The target was acyl carrier protein from Gammaproteobacteria.

Target sequence: MQSEMKQQVKNIITDCMAIQDLRVDDDMYLVDQLYLDSLDLIEIVLNLNEKFDIEIDGDEVAGFKTVSDIFQEVERLIAANCSVITEE

Starting antibody Fv, numbered sequentially along each chain: VH: QVQLVQSGAEVKKPGSSVKVSCRASGGSSSRSEISWVRQAPGQGLEWMGGIIPVFGLVHYAQKFQGRVTITADASTSTAYMELSSLRSEDTAVYYCARRERPVREKPRGDRTDFDYWGQGTLVTVSS VL: AIRMTQSPSSVSASVGDRVTITCRASQSFRRFLAWYQQKPGKAPKLLIYSTYNLQSGVPSRFSGSGSGTDFTLTISSLQPEDFATYYCQQYNINTTTFGPGTKVDIK

Predicted structure:
């Protein structure tokens, strides 16, 4: 489940990237290694919110530096829903 | 058609503040960024910062960090730039500019850079 | 922060000349780059987005190329209305940077 979540996040990031030949790894920097701009990040966050039925806050988005930062926030928000998580 | 209309020219004294507005006459998009770019007389373009209104996400150029505040009001489709502790070197034309991610089936590829610009607002700082 | 330079800082050319303007980044950023034209008293106008793509309504004599740290704007046959200053621009999540500009004067 967590590895499936990470792969889904990586797919969403990849789909929003302008550069097609970069591999997305957990420790990669969004700016210096994935070359994302602010509009790419908006699209990533909106797609994540829809995919996982979560709402990533703008203050948290401002703190994103690596792919792992995105994983952690998505995981945190899924877990915050965890008293009842309805995946189906 | 979308147009960006800025507030009028201002004359300010050193040490004061200025707040320039930028209204989008064709409405706003949740996938837009509004940036502020200034140009001193005879000089080049200098990015000051930008805002993504849907998240309230703001980035400032390091040179202006601490002196510039950029905000947006979605209900009026208006962005604001306030520059404090004005100096004579802050005399410039201040532009707002908007870029928007195209709505497409594939989210990567074609992207529009700043294709909408306001008319500019002259701010003169003199004693 | 990535520093941008432009070369030349100014150029005088005749109608019909081929003009090439170079933009150089202080480090490779593997991103797309934009070019803007600005005439005196006017807001900048987008010419080229994503390094290569001509903005709608821009004459086909304008073209962009490059990658890595070196990018060019080419005007294949200079026209009188091309008298202006040209800026390159790059951006990421955190910053946007313009080059210092290249002034093109018609002889």

All structures and binding outcomes described here came from computation, and none was measured in an experiment.

The first step made the heavy-chain substitution p.Arg99Met in CDR-H3, and predicted binding was greatly reduced. Arg99 had formed a salt bridge with target Asp37, hydrogen-bonded to Ser38 and rested against Leu39. With methionine, the complex could not be modelled reliably. Methionine offers a long nonpolar chain but no charge or hydrogen-bond donor, so the loss of the polar contacts was a likely cause. The starting sequence remained the working design.

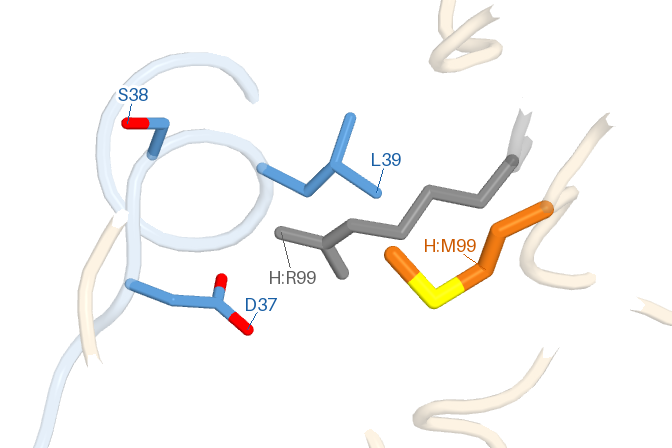
Heavy-chain p.Arg99Met with target Asp37, Ser38 and Leu39; close-ups show the old side chain in gray, the new one in orange and target residues in blue. The close-ups each come from a single predicted structure, whose polar contacts are dashed; some don't hold up in repeat predictions, and the text doesn't count them.

Step 2, light-chain p.Asn94Tyr in CDR-L3, improved predicted binding. Asn94 had only grazed target Val31, whereas tyrosine lay against it and also hydrogen-bonded to the backbone of target Phe64. A large ring tipped with a hydroxyl appeared to suit a spot that offered both a hydrophobic side chain and a backbone partner beyond asparagine's reach. Tyr94 entered the working design.

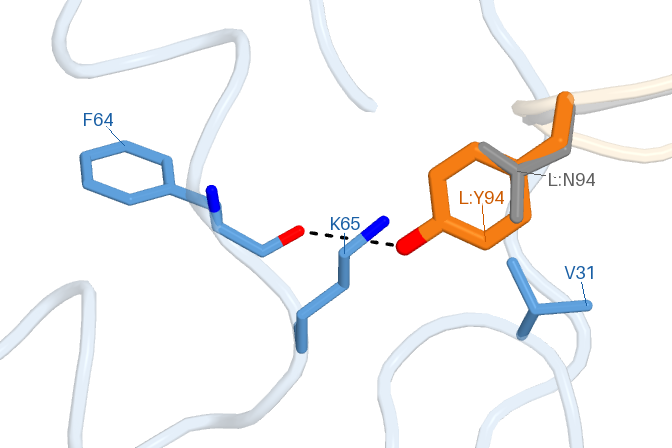
Light-chain p.Asn94Tyr with target Val31, Phe64 and Lys65.

Next door in CDR-L3, step 3 introduced light-chain p.Ile93Thr, which sharply reduced predicted binding. Ile93 had nestled among target Val31, Leu36, Asp37 and Leu41, with its backbone hydrogen-bonded to that of Leu36. The threonine variant gave no trustworthy arrangement of the complex. Threonine is branched like isoleucine but smaller and polar, probably a poor match for these mostly hydrophobic surroundings. Ile93 was kept.

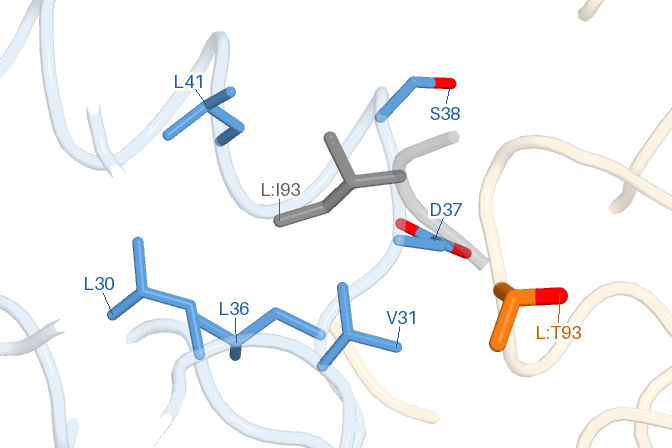
Light-chain p.Ile93Thr, overlaid on the earlier design's pose, with target Leu30, Val31, Leu36, Asp37, Ser38 and Leu41.

With light-chain p.Phe32Leu in CDR-L1, step 4 left predicted binding essentially unchanged. Phe32 had leaned on target Ala18, which the smaller leucine only brushed. Nearby, light-chain Arg31 gained a hydrogen bond to the backbone of target Val31. Either the ring's contact was worth little or the new bond offset its loss. The working design retained Phe32.

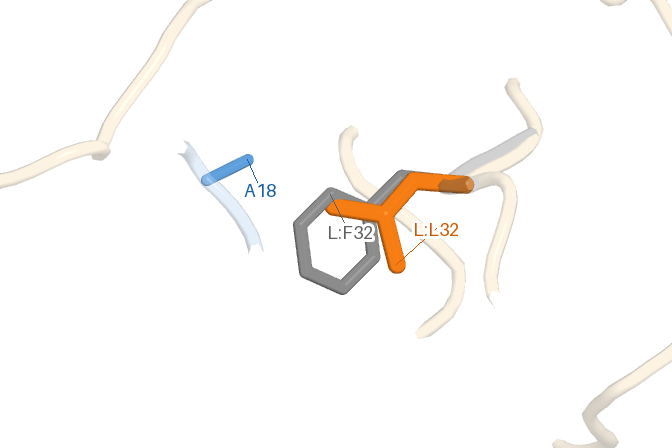
Light-chain p.Phe32Leu with target Ala18.

Step 5 reversed a charge in CDR-L1 through light-chain p.Arg30Glu, and predicted binding was about unchanged. Arg30 had lain along target Ile19 and Tyr35, and glutamate kept only the Tyr35 contact. Tolerance of a negative charge, even against so acidic a target, suggested that the positive charge here contributed little. The substitution was not adopted.

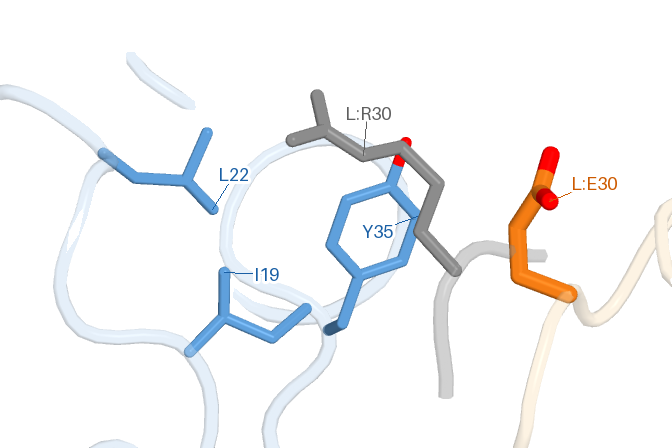
Light-chain p.Arg30Glu with target Ile19, Leu22 and Tyr35.

Light-chain p.Tyr91Ser in CDR-L3 followed at step 6, and predicted binding was improved. The tyrosine had pressed against target Asp37, while serine made only marginal contact with it. No new interaction accounted for the gain. One possibility was that removing the ring relieved crowding around an aspartate that also served as a salt-bridge partner. Ser91 was carried forward alongside Tyr94.

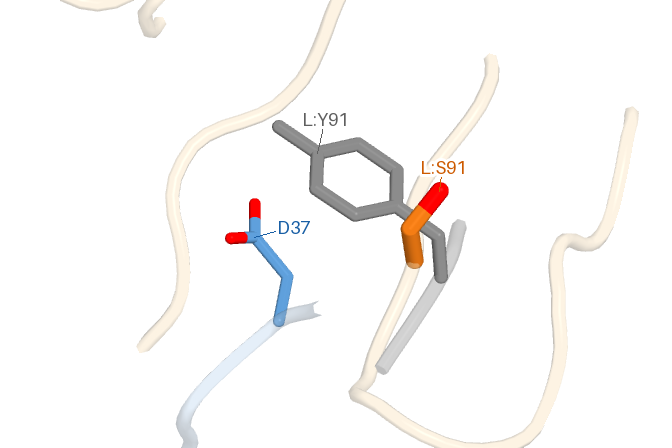
Light-chain p.Tyr91Ser with target Asp37.

At step 7, heavy-chain p.Arg101Lys in CDR-H3 left predicted binding effectively unchanged. Arg101 had touched target Leu39 and Glu43 and formed a salt bridge with Asp40. Lysine lay against Glu43 and paired with that residue instead, while heavy-chain Arg111 also lost its salt bridge to Asp40. With several carboxylates nearby, a flexible positive side chain could apparently switch partners at little net cost. Arg101 stayed.

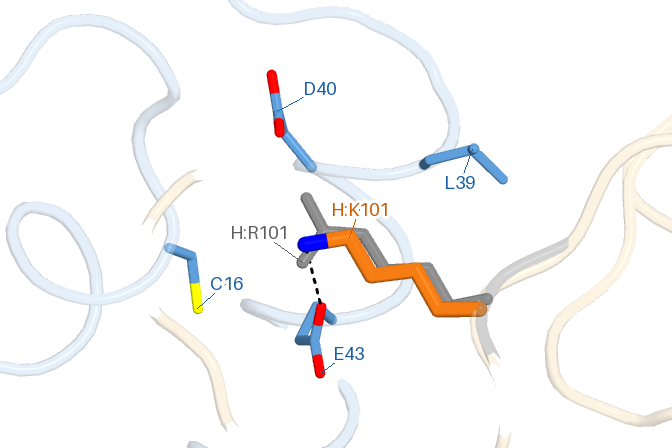
Heavy-chain p.Arg101Lys with target Cys16, Leu39, Asp40 and Glu43.

Step 8 returned to CDR-L1 with light-chain p.Arg30Val, which improved predicted binding. In the working design of the time, Arg30 touched target Ile19, Leu22 and Tyr35 and formed a salt bridge with Asp21. Valine made no persistent target contact, but light-chain Phe29 now met Tyr35 and light-chain Arg31 met Ile19. The short side chain may have let its neighbours settle against the target. As with the earlier glutamate, the arginine's charge seemed dispensable. Val30 joined the working design.

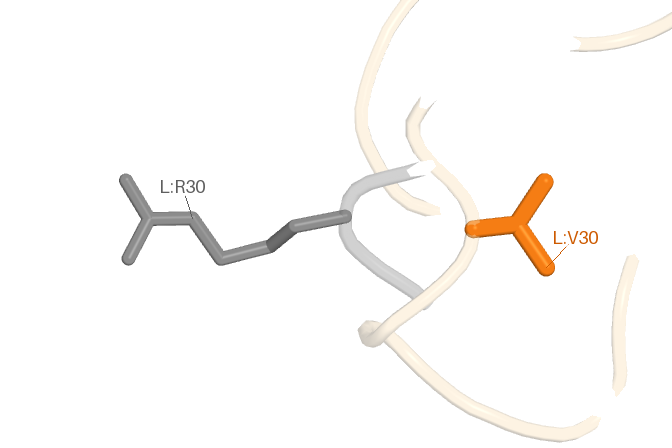
Light-chain p.Arg30Val, with the previous binder overlaid on the new pose and no target residue near enough to be drawn.

Light-chain p.Ile93Thr was tried on this updated background at step 9, and predicted binding was again greatly reduced. Ile93 had contacted target Leu30, Val31, Leu36, Asp37 and Leu41, but threonine was left with only a hydrogen bond to the Leu36 backbone. Heavy-chain Arg101 lost its bond to the backbone of target Cys16, and light-chain Val30 took over the contacts with target Tyr35 and Ile19 from Phe29 and Arg31. Both threonine results pointed to the hydrophobic bulk of Ile93 as an anchor, and it was retained.

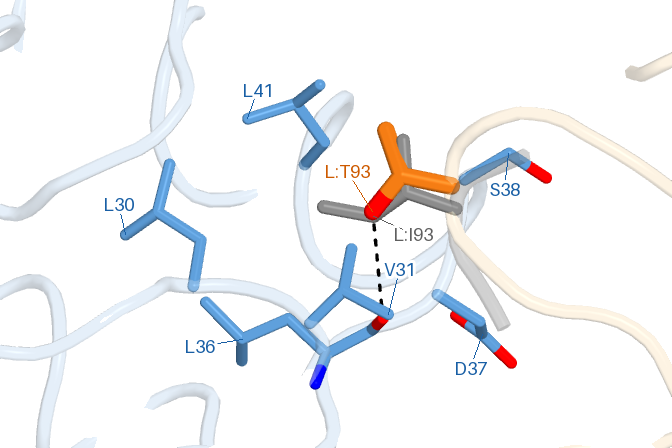
Light-chain p.Ile93Thr with target Leu30, Val31, Leu36, Asp37, Ser38 and Leu41.

Step 10, heavy-chain p.Arg99Ser in CDR-H3, brought a steep reduction in predicted binding. The salt bridge to target Asp37 and the hydrogen bond to Ser38 disappeared, and serine scarcely reached Leu39. Heavy-chain Arg111 picked up contact with Leu39 but lost its bonds to target Asp40 and the Tyr35 backbone, and heavy-chain Arg101 let go of the target Cys16 backbone. Since neither a long nonpolar residue nor a short polar one could stand in, the position probably needed both reach and positive charge. Arg99 remained.

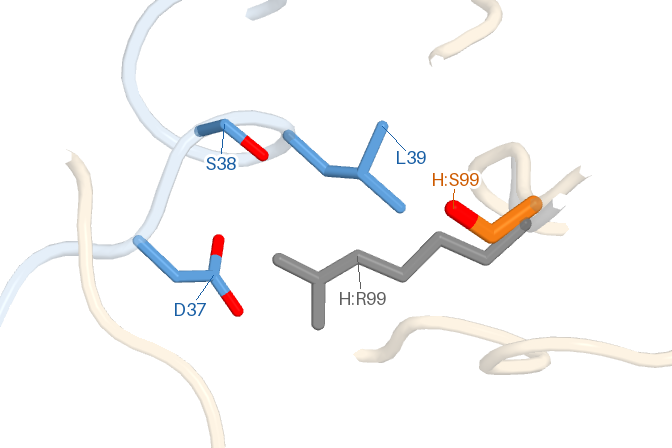
Heavy-chain p.Arg99Ser with target Asp37, Ser38 and Leu39.

In CDR-H1, step 11 made heavy-chain p.Arg31His, and predicted binding was reduced. Both residues lay against target Ile42 and Leu46, so the local contacts did not explain the drop. The visible losses were at heavy-chain Arg101, which gave up target Leu39, the Asp40 salt bridge and the Cys16 backbone bond. The shorter, mostly neutral histidine may have shifted the fit or weakened attraction to the acidic surface. The working design kept heavy-chain Arg31.

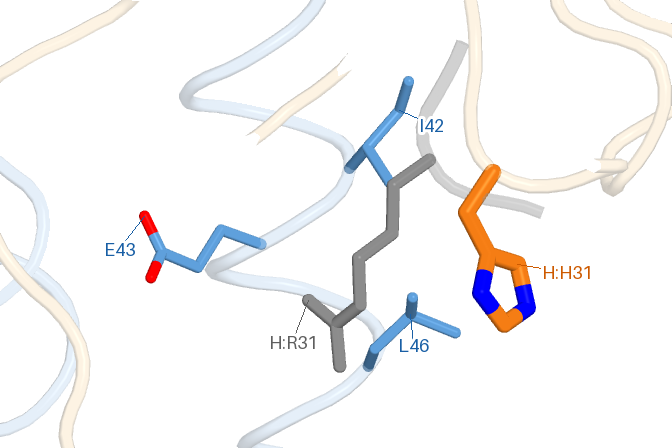
Heavy-chain p.Arg31His with target Ile42, Glu43 and Leu46.

Step 12 tested light-chain p.Phe29Ile in CDR-L1 and found predicted binding about unchanged. Phe29 had rested on target Tyr35, whereas isoleucine had no lasting contact. Light-chain Arg31 also withdrew from target Ile19 and Tyr35, but light-chain Val30 came to touch both, and heavy-chain Arg101 gained contact with target Glu43. CDR-L1 seemed able to cover this surface in more than one way. Phe29 was left in place.

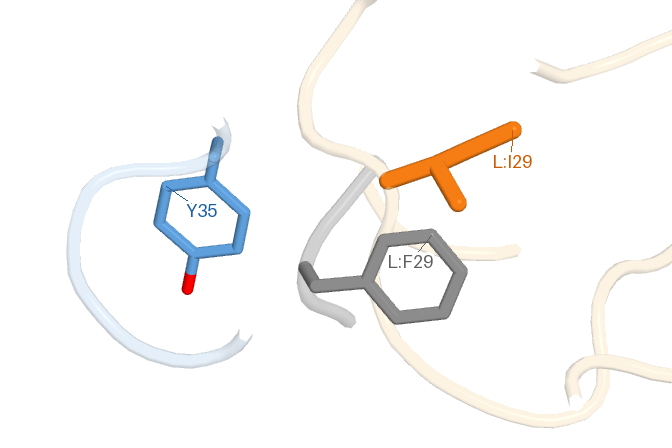
Light-chain p.Phe29Ile with target Tyr35.

After heavy-chain p.Ile52Leu in CDR-H2, at step 13, predicted binding was improved. Leucine touched target Ser38 and Ile42 just as isoleucine had, and heavy-chain Phe55 lost contact with target Leu46, so the contacts gave no clear reason for the gain. These isomers differ in where they branch, and leucine's shape may have fitted the target helix better. Leu52 became part of the working design.

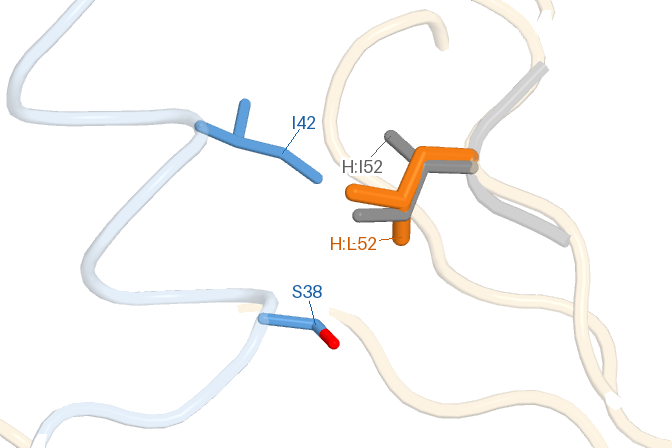
Heavy-chain p.Ile52Leu with target Ser38 and Ile42.

Step 14 placed light-chain p.Asn92Gly in CDR-L3, and predicted binding was strongly reduced. Asn92 had lain against target Val31, while glycine instead made a backbone hydrogen bond to target Ser38. Light-chain Ile93 lost its backbone pairing with target Leu36, light-chain Tyr94 left Val31, and heavy-chain Arg101 lost close contact with target Asp40. The flexibility of glycine may have unsettled the loop that presented Ile93 and Tyr94. Asn92 was kept.

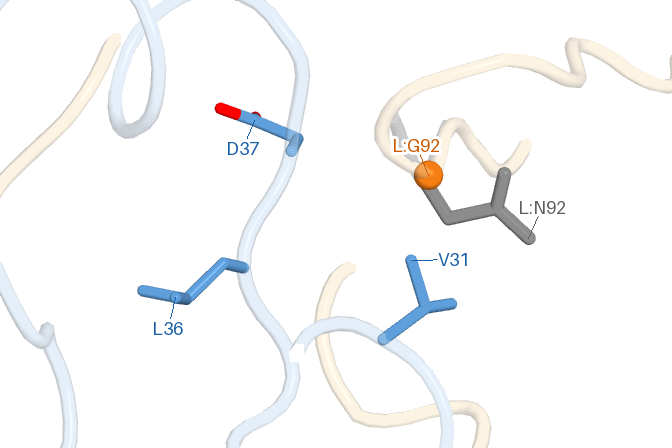
Light-chain p.Asn92Gly with target Val31, Leu36 and Asp37.

Further along CDR-L3, light-chain p.Thr95Pro at step 15 reduced predicted binding severely. Thr95 had made no consistent contact with the target, yet the proline variant could not be placed on it with confidence. Lost direct contacts therefore offered no explanation. Proline restricts the backbone and removes an amide hydrogen, which could have distorted the adjoining contact residues. The working design continued with Thr95.

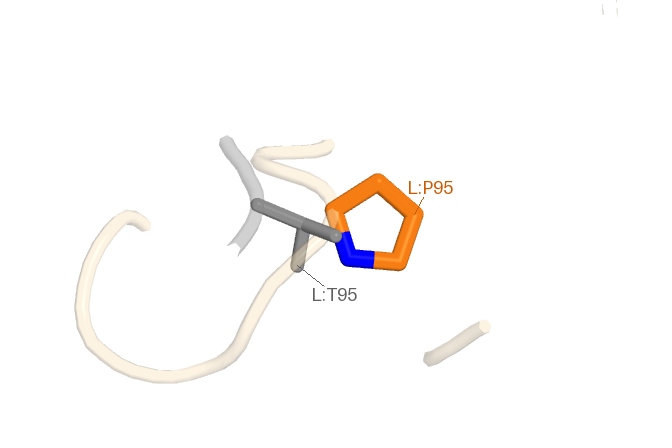
Light-chain p.Thr95Pro, overlaid on the earlier design's pose, with no target residue near enough to be drawn.

Step 16 repeated light-chain p.Phe29Ile, now with heavy-chain Leu52 present, and predicted binding was once more essentially unchanged. Isoleucine again lacked the ring's contact with target Tyr35. This time light-chain Arg31 gained a hydrogen bond to the backbone of target Ala18, while heavy-chain Arg101 lost its bond to the Cys16 backbone. The aromatic contact appeared replaceable on both backgrounds, but with nothing gained, Phe29 stayed.

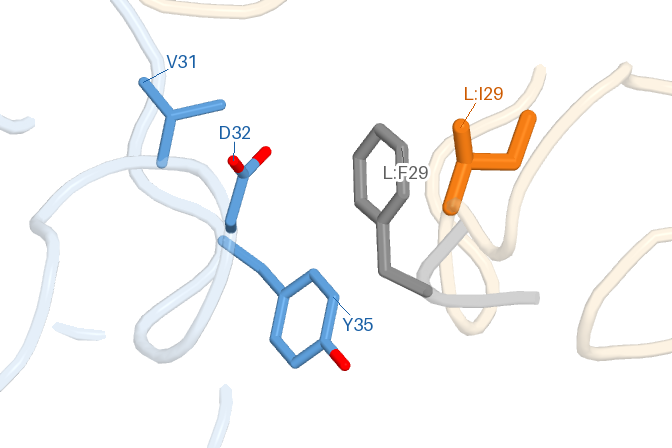
Light-chain p.Phe29Ile with target Val31, Asp32 and Tyr35.

With light-chain p.Asn92Arg in CDR-L3 at step 17, predicted binding was greatly reduced. Asn92 had sat against target Val31, and the arginine variant yielded no dependable model of the complex. Positive charge was evidently not helpful everywhere on this acidic target. Taken with the glycine result, this suggested that the loop needed a modestly sized side chain here, perhaps asparagine specifically, to hold its shape. Asn92 was retained.

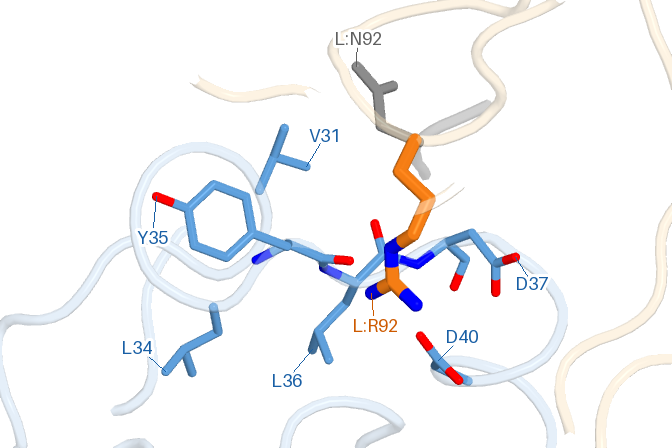
Light-chain p.Asn92Arg, overlaid on the earlier design's pose, with target Val31, Leu34, Tyr35, Leu36, Asp37 and Asp40.

Step 18 made heavy-chain p.Leu57Val in CDR-H2, leaving predicted binding practically unchanged. Leu57 had touched target Ala62. Valine touched Gly58 and Val61 as well, and heavy-chain Phe55 regained target Leu46. The broader contact brought no evident advantage, suggesting that either aliphatic side chain served here. Leu57 was kept.

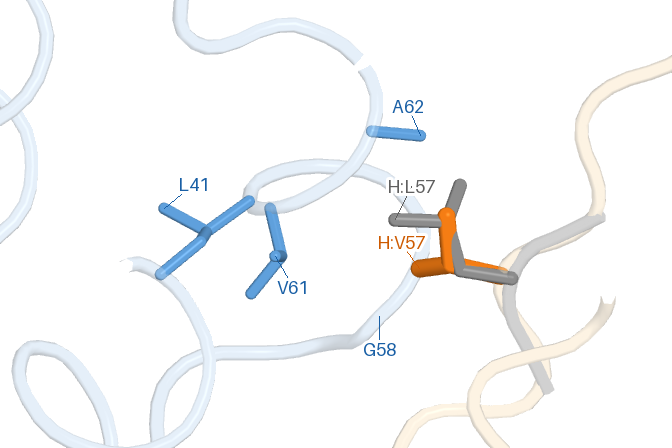
Heavy-chain p.Leu57Val with target Leu41, Gly58, Val61 and Ala62.

The best design overall was the working design reached at step 13, carrying heavy-chain p.Ile52Leu and light-chain p.Arg30Val, p.Tyr91Ser and p.Asn94Tyr. Its predicted binding was greatly improved over the start, and its interface was modelled with confidence.

Final sequence: VH: QVQLVQSGAEVKKPGSSVKVSCRASGGSSSRSEISWVRQAPGQGLEWMGGILPVFGLVHYAQKFQGRVTITADASTSTAYMELSSLRSEDTAVYYCARRERPVREKPRGDRTDFDYWGQGTLVTVSS VL: AIRMTQSPSSVSASVGDRVTITCRASQSFVRFLAWYQQKPGKAPKLLIYSTYNLQSGVPSRFSGSGSGTDFTLTISSLQPEDFATYYCQQSNIYTTTFGPGTKVDIK

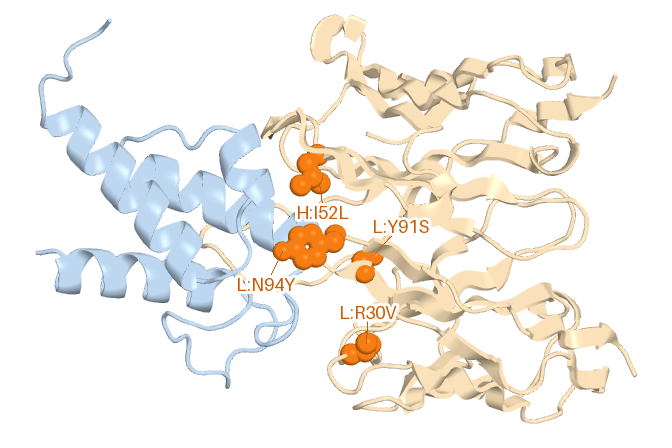
The whole final complex, with the target in pale blue, the binder in pale orange and side chains that differ from the start as orange spheres.

For this target, the predictions favored a hydrophobic anchor beside a positively charged loop. Light-chain Ile93 supplied the anchor among target Leu30, Val31, Leu36 and Leu41, supported by Asn92 and by Tyr94, which reached the target Phe64 backbone. Heavy-chain Arg99 supplied a long cationic side chain for target Asp37, while Arg101 paired with Asp40 and Glu43 and Arg111 with Asp37 and Asp40. Lysine was tolerated at heavy-chain 101. Around target Ile42, the models favored heavy-chain Leu52 and Arg31, with Phe55 (never varied) adding hydrophobic cover. Smaller residues were preferred at light-chain 30 and 91, serine replacing a ring at 91 and valine an arginine at 30, whereas light-chain 29 and 32 and heavy-chain 57 accepted other hydrophobic side chains.

The predictions argued against uncharged residues at heavy-chain 99, histidine at heavy-chain 31 and a small polar residue at light-chain 93. They also disfavored changes liable to reshape CDR-L3, namely glycine or arginine at light-chain 92 and proline at 95, even where the original residue had little direct contact with the target.